Designing an antibody Fv against a Stenotrophomonas DUF6869 protein

The target, a DUF6869 domain-containing protein or one domain of it: MDVIDDLIQADGALAWRVIDGIRRINGSDRVLASLAAGPLEDFLVAHGEDCTSGIEALARHDVQLGRLLLGVWQGRLSEALWARIQSISLTGR

The starting antibody Fv: VH: QVQLVQSGAEVKKPGASVKVSCKASGYSLLKFVVHWVRQAPGQRLEWMGWILPFLDVTRYSQKFQDRVTITRDTSTTTAYMELSSLRSEDTAVYYCALSTEDVSHLTMDIWGQGTMVTVSS VL: DIVMTQSPDSLAVSLGERATINCKSSQSLLFSKDGKNDLAWYQQKPGQPPNLLIYWASTRASGVPDRFSGSGSGTDFTLTISSLQAEDVAVYYCHQTESYPFTFGGGTKVEIK

Computed backbone of the complex, before any changes:
Amino acid sequence: MDVIDDLIQADGALAWRVIDGIRRINGSDRVLASLAAGPLEDFLVAHGEDCTSGIEALARHDVQLGRLLLGVWQGRLSEALWARIQSISLTGR
Amino acid sequence: QVQLVQSGAEVKKPGASVKVSCKASGYSLLKFVVHWVRQAPGQRLEWMGWILPFLDVTRYSQKFQDRVTITRDTSTTTAYMELSSLRSEDTAVYYCALSTEDVSHLTMDIWGQGTMVTVSS
Amino acid sequence: DIVMTQSPDSLAVSLGERATINCKSSQSLLFSKDGKNDLAWYQQKPGQPPNLLIYWASTRASGVPDRFSGSGSGTDFTLTISSLQAEDVAVYYCHQTESYPFTFGGGTKVEIK
């Protein structure tokens, strides 16, 4: 995922489109877990302060996006941001 | 607090297009959801669509999907709404509005002043 | 589309008296994941943009006077102005954000009797 990591730093909107595109093509549990633990977590570390309102708006009408967010670990996320992401995700784990 | 300033009134002929701008004074639009809503004279408000400026993701009302384009310019903190193939029934005040994290990202708690678009033959 | 129906279309209320506005949606506005209703109330005075009063059906927006309150859940919602003031003369709209397109009610014009 080196290309996606570079893209996250260079062009956040395009990085999101790639992540979003992958989950729409293949929503298997394995793919969602890999996206969540890798590029999505990195995306949220880099851009979460700017995009959580938008992600919440999208997830309110998209169950799979909520499931994807469930797989995100706190990692390097601030306490506040991680609490916000948990709130957006489905809590069926 | 963020203020939204919209471009000035427009007079158009049927078949033309109009592009209305909505500039945030102060800081970035990137944290917010930007909605476009119109109101014909004496009529109810009508939601047209929204954009997530940071993610560059849009959602449109089905009614307008073929004719409306919502865009943004992050360098100037400006959102735009373009409505094509104008008809007389498109005569309305067009508003931009924000959903902010202080209240709800789904409700419109900050509104622009409105832009009157008149379509007459 | 979720149809939002307000009643009455207009309402005349004496100063200091209670005004009650009803809004009915054609589908439930209750979002199961957080238990919140995707229903807001807006006030619009002549020549002005709308102003947010209530969100999540019952939460008052910042700076909105205590005399405004919202109630209801699911498909039936009410905006109450407990003691009408002269500055409350306006048209009031309910608005849903549960399902695209996000639709408004037809409005209720409130006037002083």

Numbering runs sequentially along each chain shown, rather than by an antibody scheme. The site is largely helical. At the start, heavy CDR-H2 lies against target W16, F43, C51, G54 and L58, and heavy CDR-H3 covers target E56 and A57. The light chain meets target R60 and H61.

Every structure and outcome here is a computational prediction, and none comes from an assay. Each step changes the running best and is compared with it.

1. The first step is heavy D56->A + light Y100->T. Heavy D56 forms a salt bridge with target R17, and light Y100 rests against target H61. The pair is predicted to be harmful and is dropped. The alanine only grazes target A13, the threonine finds no steady partner, and light F102 also leaves target H61. Either swap could be responsible.

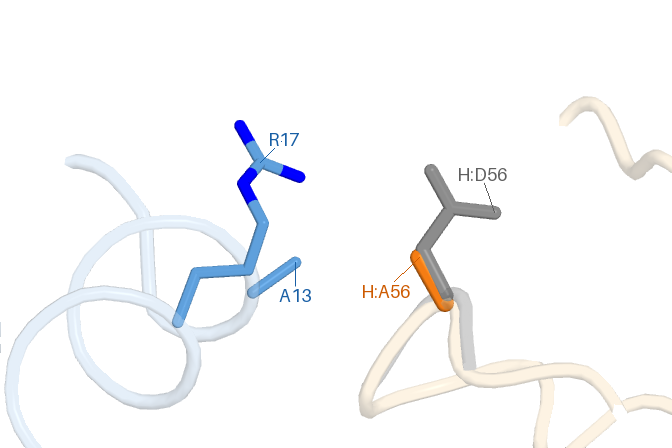
Heavy D56->A near target A13 and R17, with the old side chain gray, the new one orange and target residues blue. The close-ups each come from a single predicted structure, whose polar contacts are dashed; the description keeps to bonds found in a majority of the models.

2. Next comes heavy L55->Y + heavy R59->F. The leucine nestles among target W16, F43 and C51, while the arginine sits near the like-charged target R24. Computed binding goes down sharply, and neither swap is kept. The model cannot place the antibody with confidence. Tyrosine may be too bulky for the leucine's hydrophobic patch, but the two effects cannot be separated.

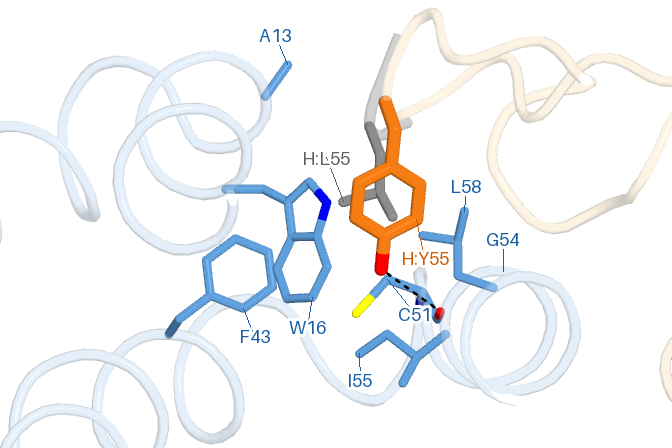
Heavy L55->Y among target W16, F43, C51 and L58.

3. Heavy D56->N replaces the partner of target R17 with a neutral side chain of similar shape. The swap is predicted to be harmless but brings no gain, so the start remains the running best. Asparagine just brushes target A13, and heavy E101 loses its salt bridge to target R84. The bridge to R17 seems dispensable, which casts suspicion on light Y100->T in step 1.

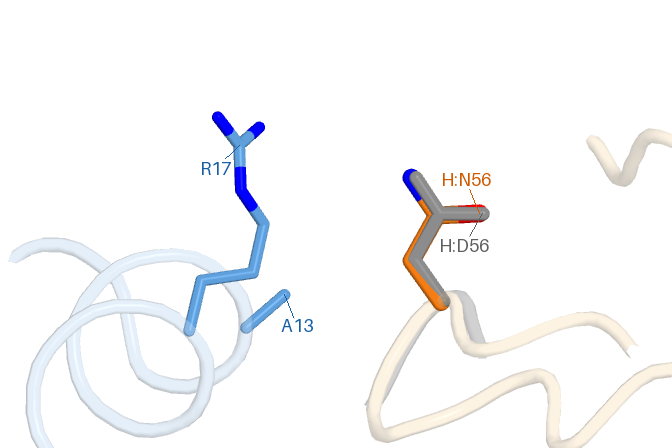
Heavy D56->N beside target A13 and R17.

4. Light E98->N alters a CDR-L3 residue with a backbone hydrogen bond to target H61. The variant is superior by the score and becomes the running best. That bond survives, light K33 gains contact with target R93, and the bridge from heavy E101 to target R84 is lost. Shedding a negative charge may suit this net acidic target, though the contacts give no clear explanation.

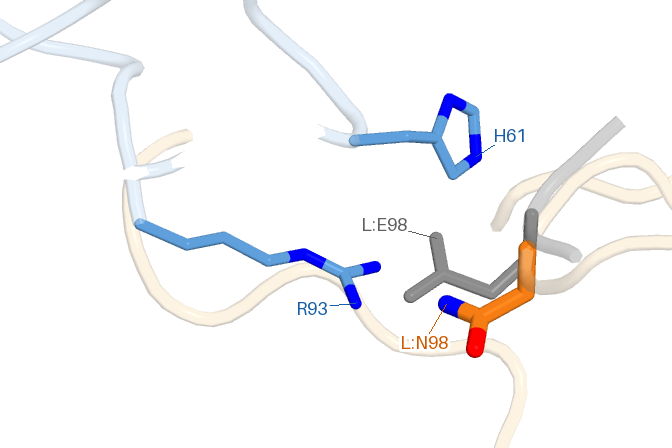
Light E98->N with target H61 and R93.

5. Light D38->S shortens and neutralizes a side chain that forms a salt bridge with target R60. This is computed to be unfavorable, so aspartate stays. Serine hardly reaches the arginine, and heavy L52 slips off target L58. Unlike the charge pair at heavy 56, this one appears to matter.

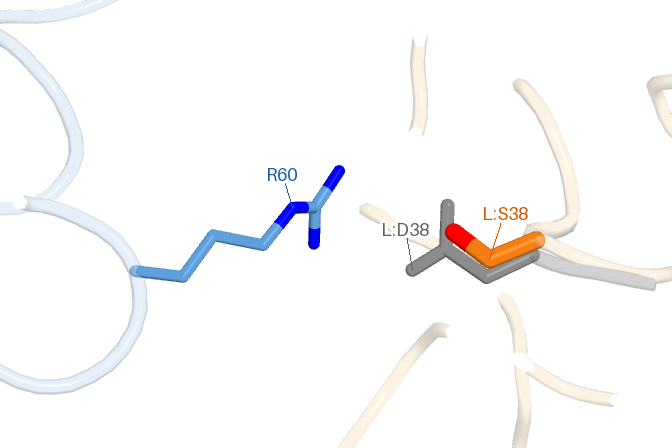
Light D38->S at target R60, with the old binder laid onto the new pose.

6. In CDR-L1, light F31->P replaces a ring that lies against target R60 and T91. Computed binding goes down, and the swap is set aside. Proline still touches R60 but no longer T91. It probably covers too little surface, and may also constrain the loop.

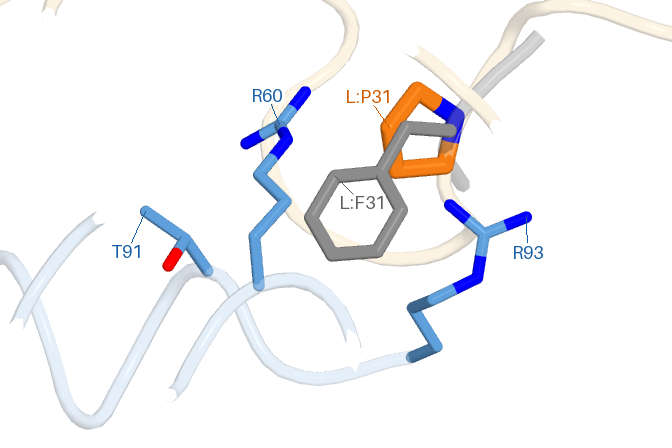
Light F31->P near target R60, T91 and R93.

7. Heavy H105->P + heavy L106->F changes two neighbors in CDR-H3. The histidine contacts target S53 and E56, with a hydrogen bond to the latter, and the leucine touches target A57. Together the swaps are predicted to be helpful, and both join light N98 in the running best. Proline now sits against target A57 and R60, and phenylalanine spans target A57 and H61. Heavy F32 reaches target S53, and heavy E101 regains target R84. A stiffer loop with more nonpolar contact could explain the gain, but neither swap can be credited alone.

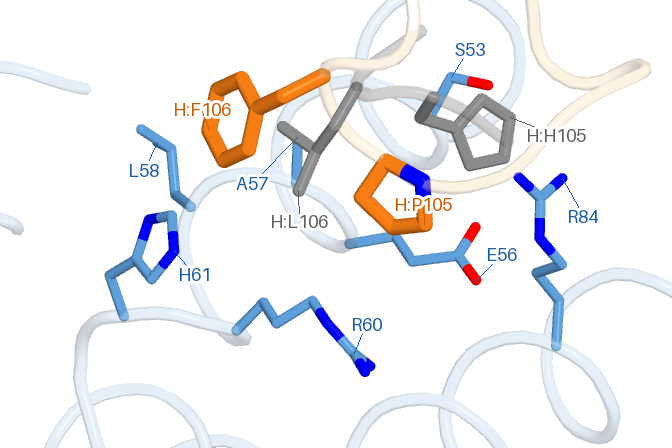
Heavy H105->P + heavy L106->F along target S53, E56, A57, R60 and H61.

8. In heavy F32->P + heavy L52->R, the outgoing phenylalanine touches target S53 and the leucine covers target G54 and L58. The result is far inferior by the score and is discarded. No reliable binding pose emerges. Arginine would put a charge on a nonpolar surface, and proline could distort CDR-H1, so either may be at fault.

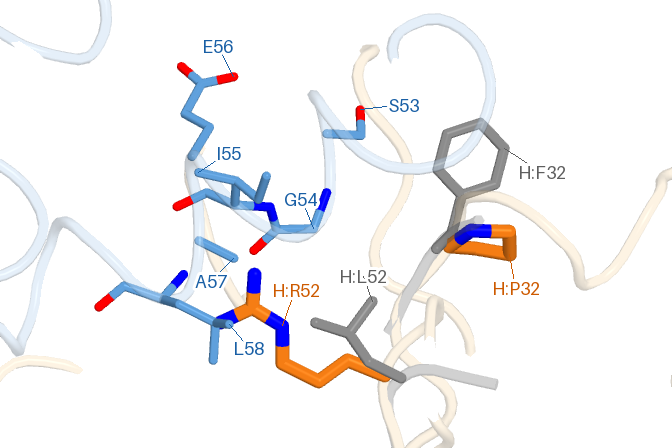
Heavy L52->R + heavy F32->P near target S53, G54 and L58, with the variant laid onto the earlier design's pose.

9. Heavy F106->G removes the side chain that spans target A57 and H61. Computed binding is about unchanged, and the running best keeps phenylalanine. Glycine makes no lasting contact. Heavy W50 shifts from target L58 to A57, heavy V57 picks up L58, and heavy L55 reaches target G54, while heavy K31 and F32 lose contacts. The ring appears optional, perhaps because CDR-H2 compensates.

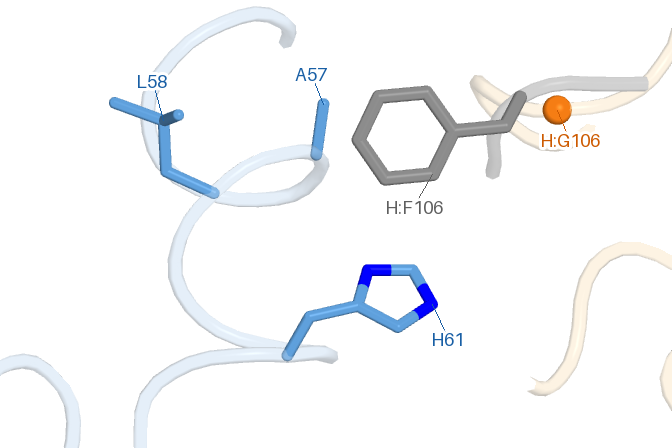
Heavy F106->G by target A57, L58 and H61.

10. Heavy P105->T exchanges the proline on target A57 and R60 for another compact residue. The prediction is neutral, and proline stays. Threonine touches the same two residues, although a few contacts elsewhere change. Modest size may therefore matter more here than proline's rigidity.

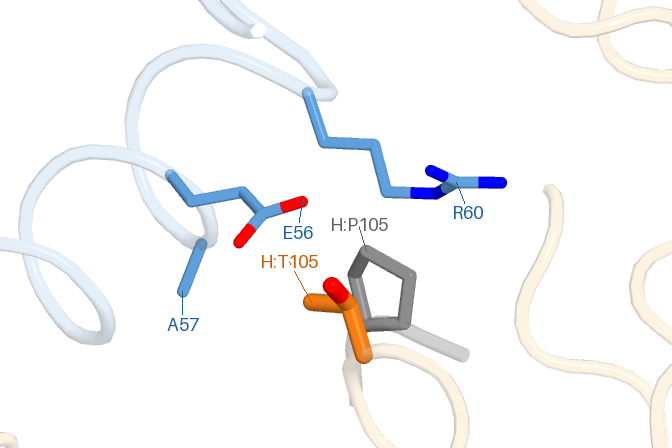
Heavy P105->T against target E56, A57 and R60.

11. Light T97->S removes a methyl group from a residue with a backbone hydrogen bond to target H61. The swap is predicted to be harmful and is not carried forward. The bond persists, but the heavy chain loses contacts from F32 to target S53, E101 to target R84, and P105 to target R60. Threonine may act indirectly, by supporting the arrangement of the loops.

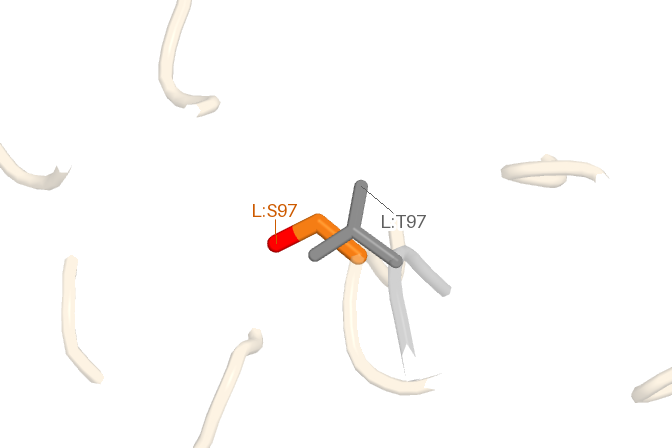
Light T97->S, with no target residue close enough to be drawn.

12. Light D38->Q puts a longer, neutral amide in place of the aspartate paired with target R60. The variant is inferior by the score, so aspartate is retained. Glutamine does hydrogen-bond to R60, but the same three heavy-chain contacts vanish as in step 11. Since serine also falls short, the negative charge is probably what this position supplies.

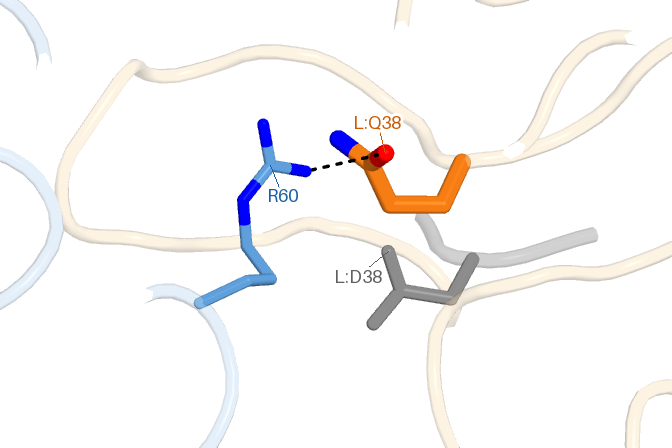
Light D38->Q facing target R60.

13. Now consider heavy P105->F + heavy F106->V. Both old residues touch target A57, with the proline also on target R60 and the phenylalanine on target H61. The combination is computed to be strongly unfavorable and is dropped. The new ring spreads over target S53, E56, A57 and R84, while valine only skims A57. Because position 106 tolerates even glycine, bulk at 105 is the likelier cause, although it is not tested alone.

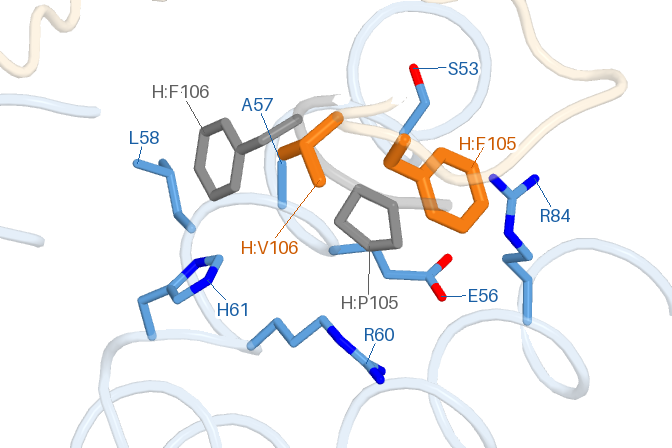
Heavy P105->F + heavy F106->V near target S53, E56, A57, R60, H61 and R84.

14. Heavy L55->F enlarges the side chain resting on target W16 and F43. Computed binding goes down, and leucine remains. Phenylalanine keeps both partners and adds target C51, G54 and I55, while heavy F54 gains neighbors and heavy F32 leaves target S53. More contact need not mean a better fit: the ring may crowd the patch and shift the loop.

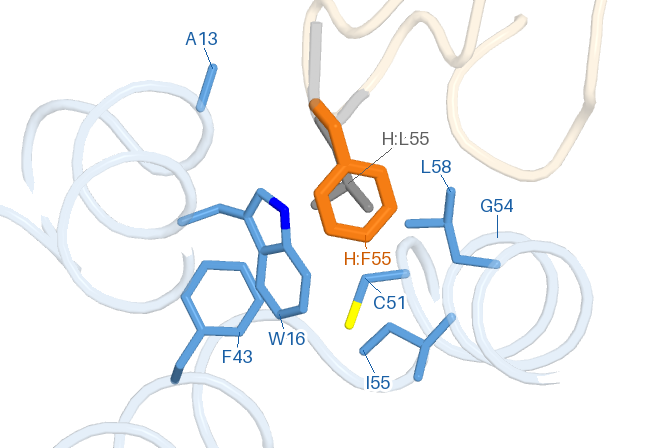
Heavy L55->F among target W16, F43, C51, G54 and I55.

15. Heavy L55->W puts a still larger ring in place of the leucine on target W16 and F43. It is predicted to be very harmful and is rejected. The model finds no trustworthy placement for the antibody. Along with the phenylalanine result and the paired tyrosine swap, this suggests too little room for an aromatic ring.

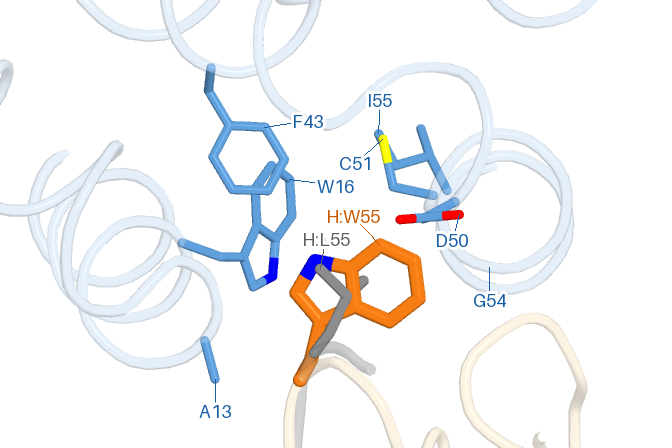
Heavy L55->W near target W16, F43, C51 and I55.

16. Heavy L52->I moves the branch point of the side chain covering target G54 and L58. The swap is computed to be favorable and enters the running best. Isoleucine touches the same two residues, so the contacts do not explain the gain. Its shape may fit the helix more closely or steady CDR-H2.

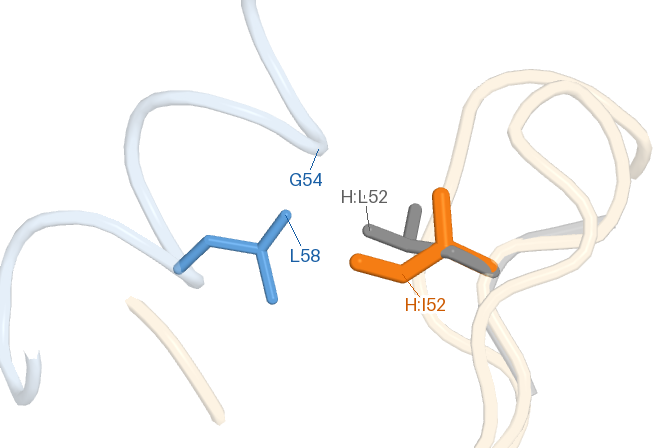
Heavy L52->I against target G54 and L58.

The best design overall carries heavy L52->I + heavy H105->P + heavy L106->F + light E98->N. Its predicted binding is far better than that of the start, and its interface is modelled with confidence.

The final sequence: VH: QVQLVQSGAEVKKPGASVKVSCKASGYSLLKFVVHWVRQAPGQRLEWMGWIIPFLDVTRYSQKFQDRVTITRDTSTTTAYMELSSLRSEDTAVYYCALSTEDVSPFTMDIWGQGTMVTVSS VL: DIVMTQSPDSLAVSLGERATINCKSSQSLLFSKDGKNDLAWYQQKPGQPPNLLIYWASTRASGVPDRFSGSGSGTDFTLTISSLQAEDVAVYYCHQTNSYPFTFGGGTKVEIK

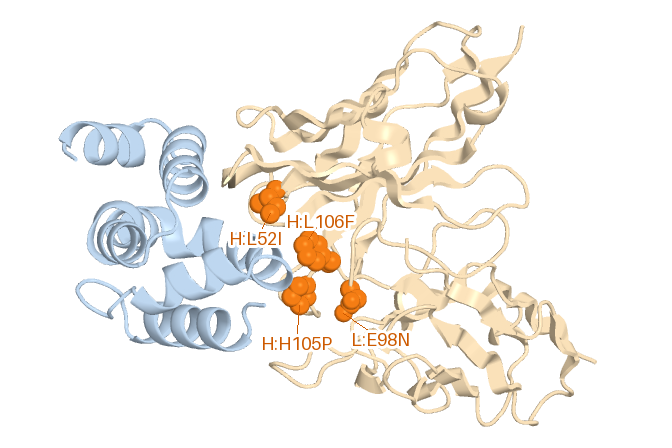
The final complex, with the target pale blue, the binder pale orange and side chains that differ from the start as orange spheres.

For this target, the predictions favor branched aliphatic side chains on the nonpolar patch: isoleucine at heavy 52 over target G54 and L58, and leucine at heavy 55 against target W16 and F43. Heavy W50 and F54 flank them in the model but are untested. Over target A57, heavy 105 seems to need a compact residue such as proline or threonine, while heavy 106 accepts phenylalanine or glycine.

Around target R60, the predictions favor aspartate at light 38 and the broad ring of light F31, with light D34 supplying a second salt bridge. At target H61 they favor light T97 and N98, and probably Y100. The charge at heavy 56 appears optional.

The changes to avoid are aromatic rings at heavy 55, neutral residues at light 38, proline at light 31 and serine at light 97. Bulk at heavy 105, arginine at heavy 52 and proline at heavy 32 are also suspect, though each is seen only in a paired swap.